# Reshaping a minibinder for a Streptomyces SMI1/KNR4 family protein

Target, a Streptomyces SMI1/KNR4 family protein: MTLSDNEIEQPFQDAGFEVFGRFPASEPSATKAFNRVMNVAAKPIDKIPCDELDAVDKVNKAWVTRARNSGVLTGDGSFLAIGSLDYGWLRLRLTSAANIFALEQPDGDLLFIARSFSGHRVCAVSREGSEYWILEEEFLPGGS

Starting minibinder, 71 residues: MNKETAKRVVEIVKKYQGISKARQFSIEQQLEKMIETSSPDEILEVLIELLDLDDEEREEFRKEVLKELNK

The two are predicted to dock like this:
Amino acid sequence: MTLSDNEIEQPFQDAGFEVFGRFPASEPSATKAFNRVMNVAAKPIDKIPCDELDAVDKVNKAWVTRARNSGVLTGDGSFLAIGSLDYGWLRLRLTSAANIFALEQPDGDLLFIARSFSGHRVCAVSREGSEYWILEEEFLPGGS
Amino acid sequence: MNKETAKRVVEIVKKYQGISKARQFSIEQQLEKMIETSSPDEILEVLIELLDLDDEEREEFRKEVLKELNK
């Protein structure tokens, strides 16, 4: 089932991100980034237990810190996020109101994968069992 | 056959680490390919790096995974 652009984009706006729409096809593709983040060899840089009292604040802060330090965020807070594997990359800007947890599904599933405009850096949040994982990945020039 | 083996190996992994549906699907596909291209020991080494096991857990995991890979 293919969702419309609005159905892909609205959850991010509701989560407090500024939404600028679909970004042109570029490397790495959304599929390549997804596969890198979900790779059996991928290691989270941080694990935050879901049942911690302040898990929401910790996850949001950890992602922002890593995304800023890795260069996923531009100076004005702009970045690209996977809308869906079919949609590809969605251009967003971080705001003070942004909350990654607003993207969580009713069953508790959460997957948020962001990349830099250059495509060299990826920073992601994934719920894995009873933990939230913060992941960072790198792509060489040309999206490999 | 390799698809079913990959699924059974992922079920063993899940005994030690909870994973998302998306990650489970992705790892199953990767393992299906790795079963054709890599030795059981190489596969085991990749999986052990994912898990933070003590010595006893590692030996139990190794036995379970090799049993499935050697069927």
């Amino acid at each position: 089932m293919t969702l419309s652009d609005n159905e892909i984009e609205q959850p991010f706006q509701d989560a407090g991100f500024e939404v600028f729409g679909r970004f042109p096809a570029s490397e790495p593709s959304a599929t390549k980034a997804f596969n890198r983040v979900m790779n059996v060899a991928a290691k989270p840089i941080d694990k935050i237990p879901c049942d911690e009292l302040d898990a929401v604040d910790k996850v949001n802060k950890a992602w922002v810190t890593r995304a800023r330090n890795s260069g996923v965020l531009t100076g004005d807070g702009s970045f690209l996020a996977i809308g869906s594997l079919d949609y590809g990359w969605l251009r967003l800007r971080l705001t003070s109101a942004a909350n990654i947890f607003a993207l969580e599904q009713p069953d508790g599933d959460l997957l948020f994968i962001a990349r830099s405009f250059s495509g060299h850096r990826v920073c992601a949040v994934s719920r894995e069992g009873s933990e939230y994982w913060i992941l960072e990945e790198e792509f060489l020039p040309g999206g490999s | 056959m390799n698809k079913e083996t990959a699924k059974r190996v992922v079920e063993i992994v899940k005994k030690y680490q909870g994973i998302s549906k998306a990650r489970q699907f992705s790892i199953e596909q990767q393992l299906e390919k790795m079963i054709e291209t890599s030795s059981p020991d190489e596969i085991l080494e990749v999986l052990i790096e994912l898990l933070d096991l003590d010595d006893e857990e590692r030996e139990e995991f190794r036995k379970e995974v090799l049993k499935e890979l050697n069927k």

The target site combined a largely hydrophobic stretch, including Phe34, Met38 and Val40, with a strand surface bearing Glu128, Glu131 and Trp133. The binder faced it with a loop and its second and third helices. All structures and binding effects here were computed, not measured.

## The central pocket and its flanks

The first mutant carried R23K. Binder Arg23, in helix 2, had packed against target Met38 and Trp133, salt-bridged Glu128 and hydrogen-bonded to the Val37 backbone. Predicted affinity was lower than the starting design's. Lysine bonded to the target's Asn39 backbone but lost the salt bridge and Met38 contact, and binder Gln17 lost its contacts too. Arginine's broad, flat tip probably bridged this pocket better.

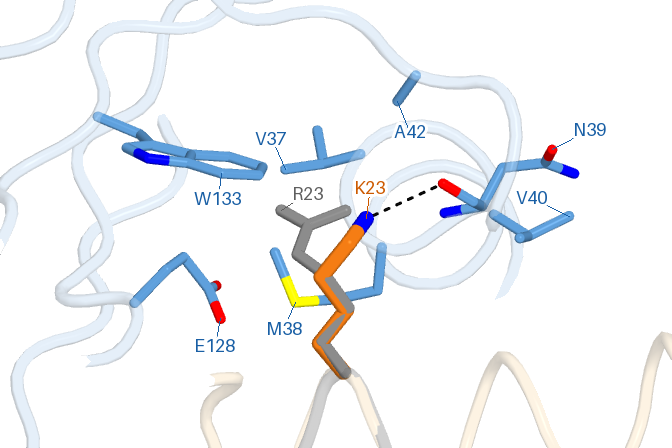
R23K near target Val37, Met38, Glu128 and Trp133, with the old side chain gray, the new orange and target residues blue. The close-ups each come from a single predicted structure, whose polar contacts are dashed; the description keeps to bonds found in a majority of the models.

G18A, S26Q and I27K came together. Binder Gly18 had grazed target Glu128 and Gly129, Ser26 had bonded to the Met38 backbone, and Ile27 had rested on Val40. With these in place, the binder was predicted to fall far behind the running best. No reliable complex emerged; a charge beside hydrophobic Val40 was one possible cause.

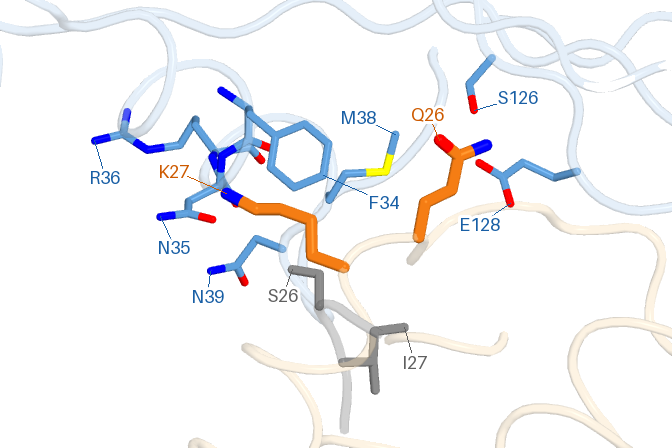
I27K and S26Q, overlaid on the earlier pose, near target Met38 and Asn39.

S20G, R23H and I27L changed binder Ser20, whose backbone and side chain bonded to target Glu128, along with the pocket arginine and the isoleucine on target Val40. The modelled binder held the target far less firmly. Its placement was uncertain, and no single mutation could be blamed.

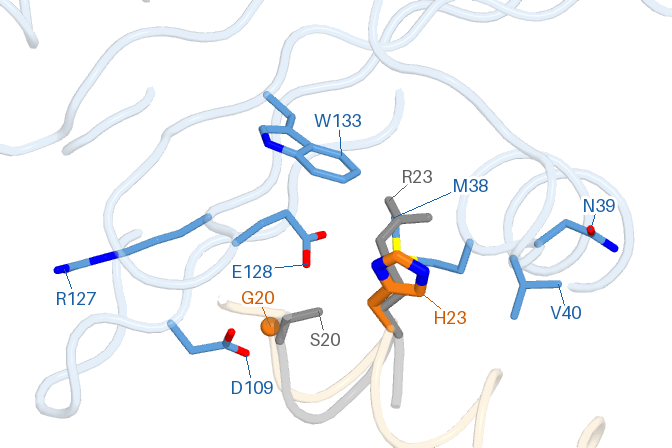
R23H and S20G near target Met38, Glu128 and Trp133.

Next came Q17H, A22V and E49R. Binder Gln17 had bonded to target Lys47 and Glu131 and touched Trp133, Ala22 had met Phe34, and Glu49 had salt-bridged Lys43. Predicted affinity rose, and this mutant became the running best. His17 kept the Glu131 bond and packed against Glu128 and Trp133, Val22 reached both Phe34 and Met38, and Arg49 bonded to Lys43 through its backbone. Fuller hydrophobic packing may have helped, though the contributions were not separated.

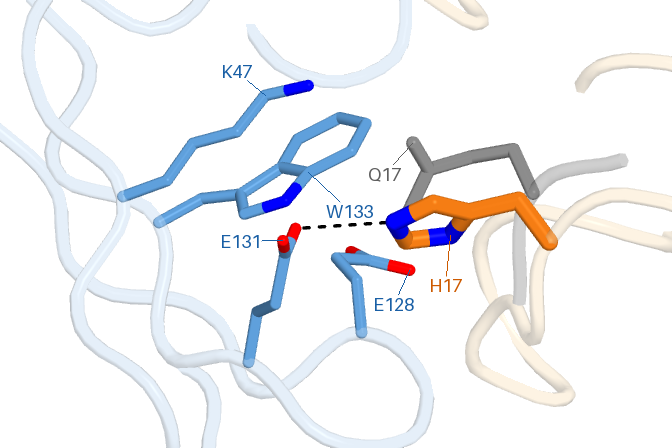
Q17H near target Lys47, Glu128, Glu131 and Trp133.

## Helix 2 along target Phe34 to Val40

Q30Y replaced binder Gln30, which lay against target Asn39 and Val40 and bonded to the Met38 and Val40 backbones. With tyrosine in place, the binder was expected to underperform the running best by a wide margin. It found no convincing pose, perhaps because the rigid ring could not fit so near the target backbone.

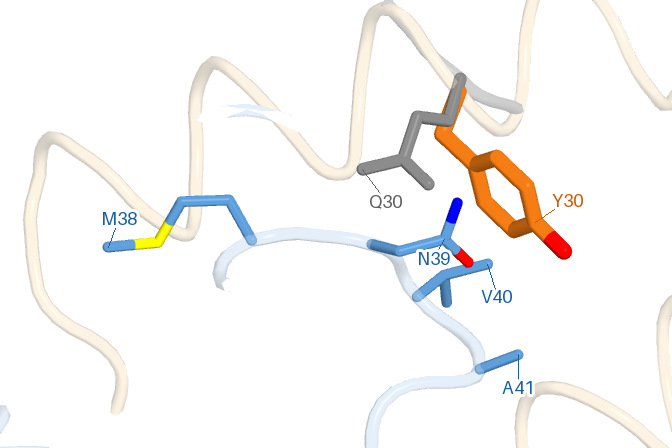
Q30Y, overlaid on the earlier pose, near target Met38, Asn39 and Val40.

Q30E exchanged the same backbone-binding amide for a similarly sized acid. The modelled binder held the target less firmly. Glu30 retained only the packing against target Val40, plausibly because a carboxylate cannot donate hydrogen bonds as an amide does.

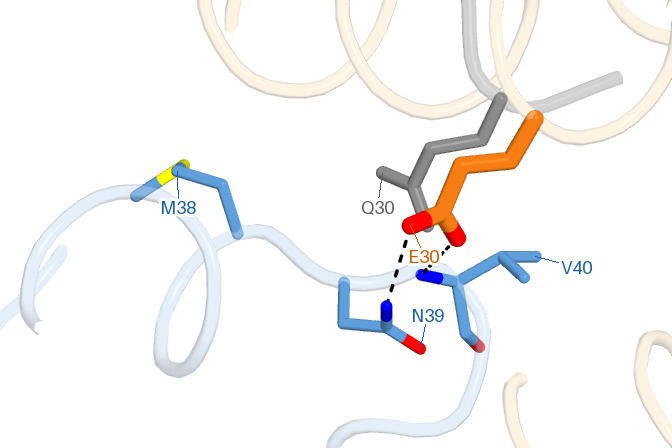
Q30E near target Met38, Asn39 and Val40.

Q30E then returned with H17Q and V22K, which altered the histidine bonded to target Glu131 and the valine on Phe34 and Met38. Computed affinity was about the same, and the running best stayed. Gln17 regained its bond to target Lys47, while Lys22 touched Phe34 and salt-bridged Asp109. Either might have offset the cost of Glu30.

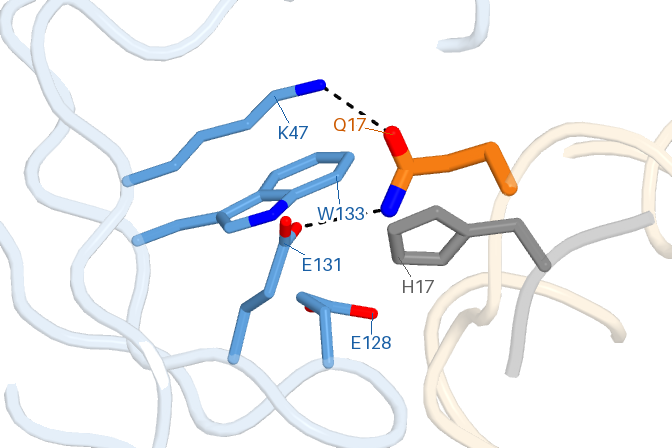
H17Q near target Lys47, Glu131 and Trp133.

V22M, M34F and D52M changed that same valine, binder Met34 at the fringe of target Val40, and binder Asp52, which salt-bridged target Lys43. This mutant was predicted to trail far behind the running best. Met22 reached target Phe34 and Leu111, and the new phenylalanine met Val40, but Met52 only brushed Lys47. Losing the salt bridge may have outweighed the added packing.

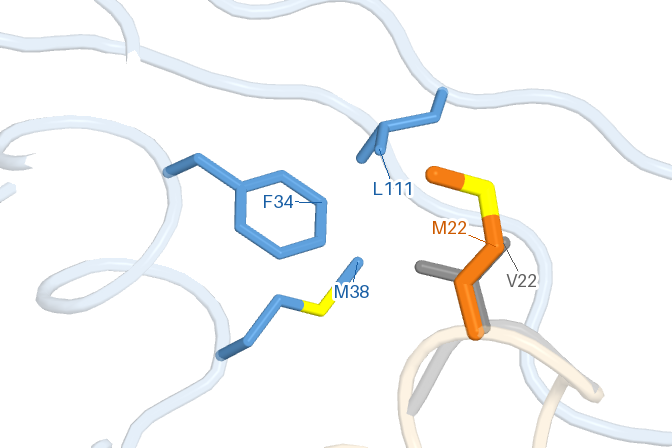
V22M near target Phe34, Met38 and Leu111.

## Around target Glu128, Val40 and Lys43

I19V, S20A and V46I followed. Binder Ile19 had skimmed target Glu128 and Gly129, Ser20 had bonded to Glu128, and Val46 had touched Val40 and Ala41. The binder's predicted hold was far weaker, with no dependable pose. Removal of the serine hydroxyl was one candidate cause.

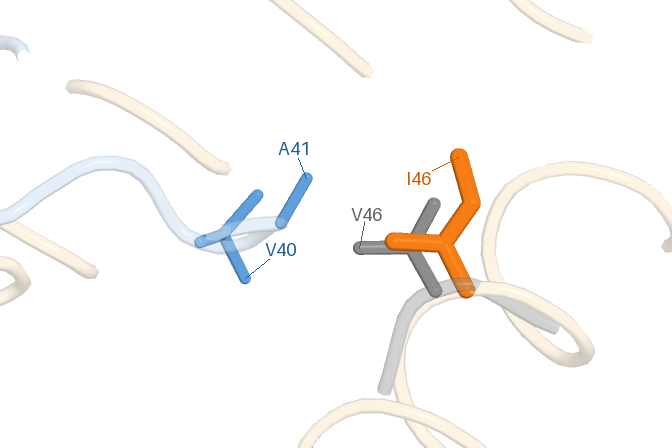
V46I, overlaid on the earlier pose, near target Val40 and Ala41.

S20D, Q30W and L50F replaced the serine on target Glu128, the glutamine along the target backbone, and binder Leu50, which leaned on target Trp133. Predicted affinity was far lower than the running best's. The complex was unresolved; charge repulsion at position 20 or crowding at 30 could have contributed.

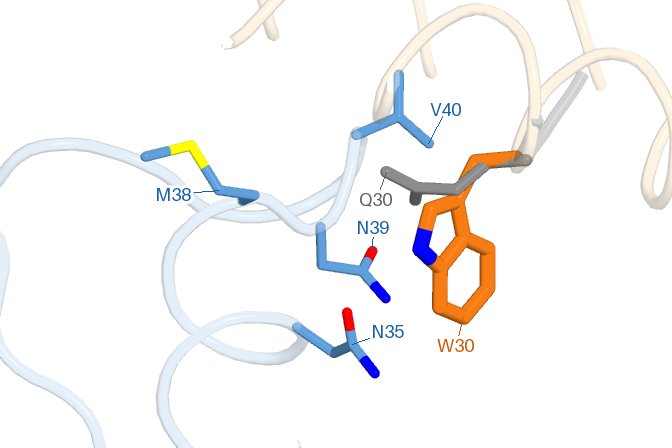
Q30W, overlaid on the earlier pose, near target Met38, Asn39 and Val40.

R23M put a long, neutral side chain where arginine had paired with target Glu128. With methionine in place, the binder was expected to fare far worse and could not be placed reliably. Hydrophobic packing alone apparently could not replace arginine's charge and hydrogen bonding.

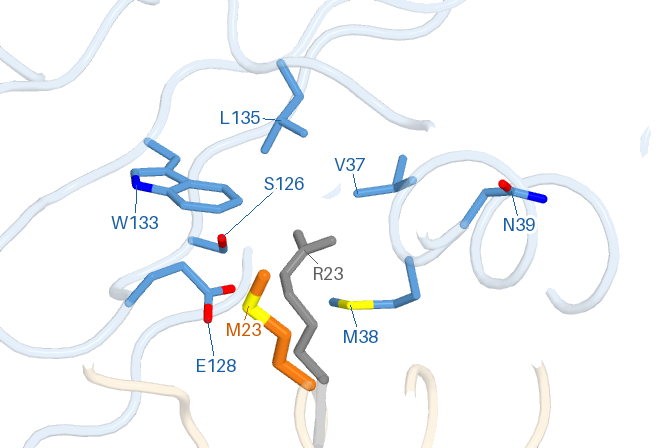
R23M, overlaid on the earlier pose, near target Met38, Glu128 and Trp133.

R49E reverted the helix 3 arginine, whose backbone bonded to target Lys43. The modelled binder held the target about as firmly, and Arg49 was retained. Glu49 restored the Lys43 salt bridge without evident benefit, suggesting that the earlier gain came from Q17H, A22V or both.

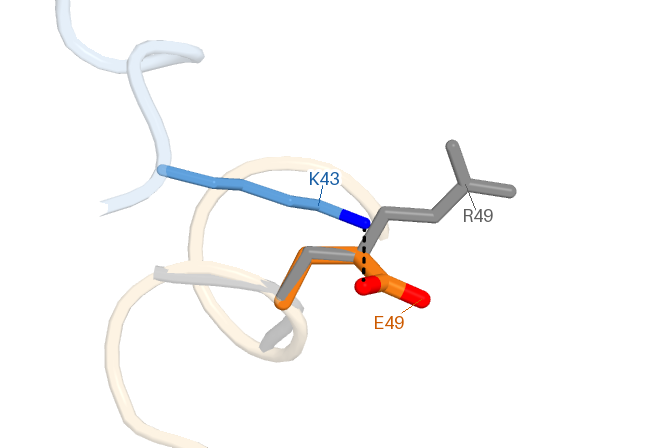
R49E beside target Lys43.

## Helices 2 and 3 over target Val40 and Trp133

Q30P, L47F and L50F changed the backbone-binding glutamine, binder Leu47 at the edge of target Val40, and the leucine on target Trp133. Computed affinity dropped sharply, and no credible pose remained. Proline may have distorted helix 2, though its effect was not isolated.

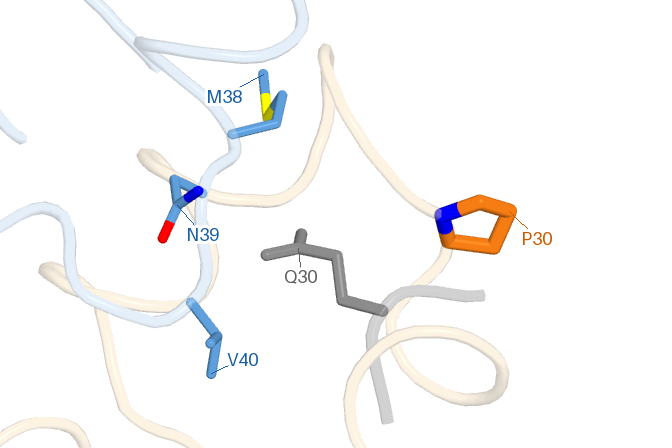
Q30P, overlaid on the earlier pose, near target Met38, Asn39 and Val40.

R23E, R49E and L50M altered the binder's contacts with target Glu128, Lys43 and Trp133, respectively. With these in place, the binder was predicted to fall well short of the running best, a large loss. Its position was unclear, but Glu23 would probably have repelled Glu128.

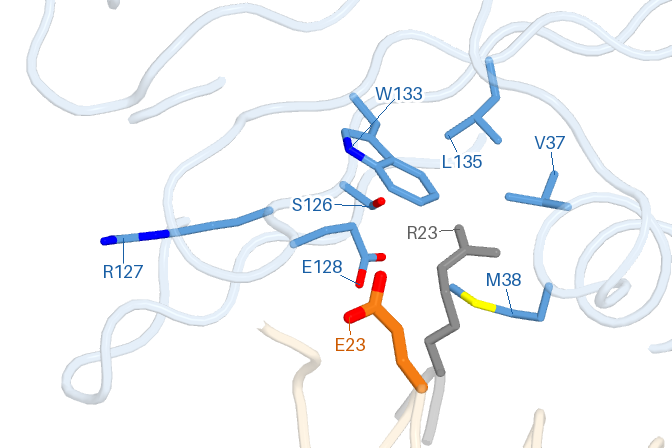
R23E, overlaid on the earlier pose, near target Met38, Glu128 and Trp133.

L50F was then tried alone, replacing the helix 3 leucine on target Trp133. The modelled binder held the target more firmly and became the running best. Phe50 touched both Trp133 and Val40, although binder Val46 lost contact with target Ala41. The larger ring probably filled the space between those hydrophobic side chains, which suggested that the accompanying mutations had undermined the earlier L50F mutants.

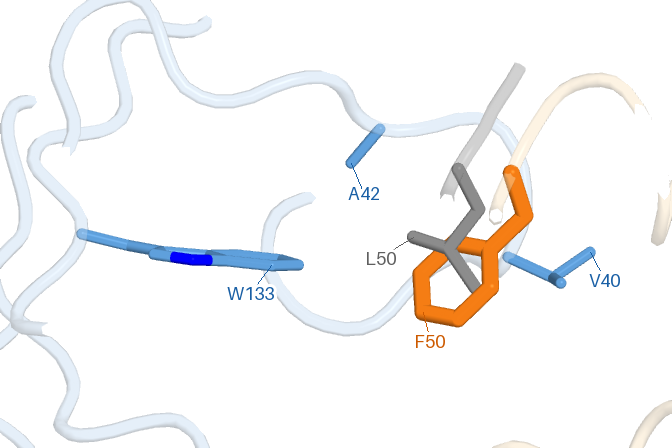
L50F near target Val40, Ala42 and Trp133.

H17V, R23V and V46W replaced the histidine bonded to target Glu131, the pocket arginine, and the valine on target Val40. Predicted affinity was far below the new running best's. No trustworthy pose was found; the valines could not supply the former polar bonds, and tryptophan may have been too bulky.

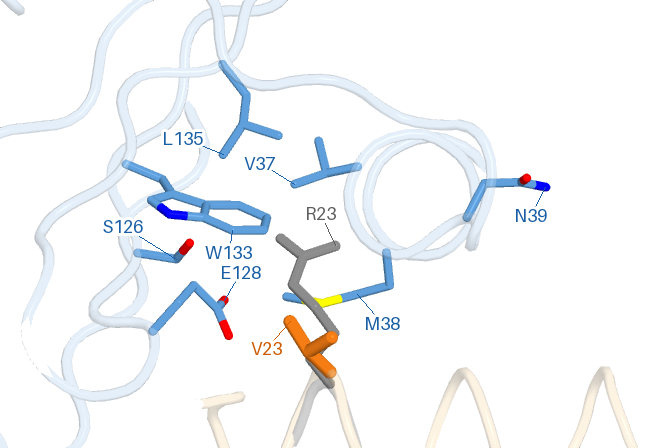
R23V, overlaid on the earlier pose, near target Met38, Glu128 and Trp133.

## Polar contacts of the loop and helices

S20D alone changed the loop serine that bonded to target Glu128. With aspartate in place, the binder was expected to lag far behind the running best. It had no settled pose, probably because a hydrogen-bond donor had become an acid facing another acid.

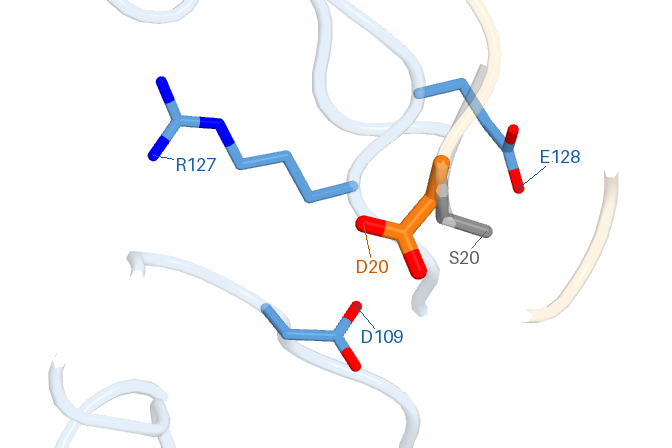
S20D near target Asp109, Arg127 and Glu128.

S26Q, Q30E and R49K altered binder Ser26 on target Met38, Gln30 along the Met38 and Val40 backbones, and Arg49 beside Lys43. The predicted hold was far weaker. Yet Gln26 added contacts with target Phe34 and Asn35, Glu30 bonded to Asn39 and Val40, and Lys49 kept the backbone bond. Although the Met38 backbone bond disappeared, the contacts did not explain so large a loss.

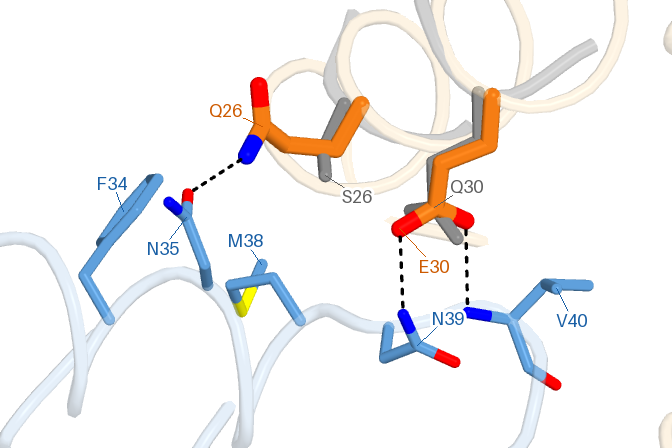
Q30E and S26Q near target Phe34, Asn35, Met38 and Val40.

## What the target wants

The overall best design carried Q17H, A22V, E49R and L50F, and was predicted to bind far better than the starting design, in a confidently modelled complex.

Final sequence: MNKETAKRVVEIVKKYHGISKVRQFSIEQQLEKMIETSSPDEILEVLIRFLDLDDEEREEFRKEVLKELNK

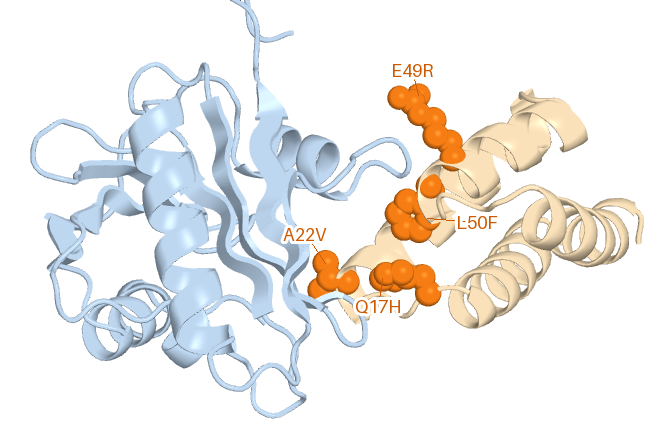
The whole final complex, with the target pale blue, the binder pale orange and side chains differing from the start as orange spheres.

The predictions favored a specific polar core on the binder: Arg23 bridging target Glu128 and the Val37 backbone, a small hydroxyl at position 20 for Glu128, and an amide at 30 for the Met38 and Val40 backbones. Around it they favored hydrophobic packing, most clearly Phe50 against target Val40 and Trp133. Val22 on target Phe34 and Met38 and His17 beside Glu131 belonged to a favorable combination, while binder position 49 accepted either charge.

The predictions argued against replacing binder Arg23, even with lysine, placing an acid opposite target Glu128, or exchanging binder Gln30 for a bulky ring or an uncompensated acid.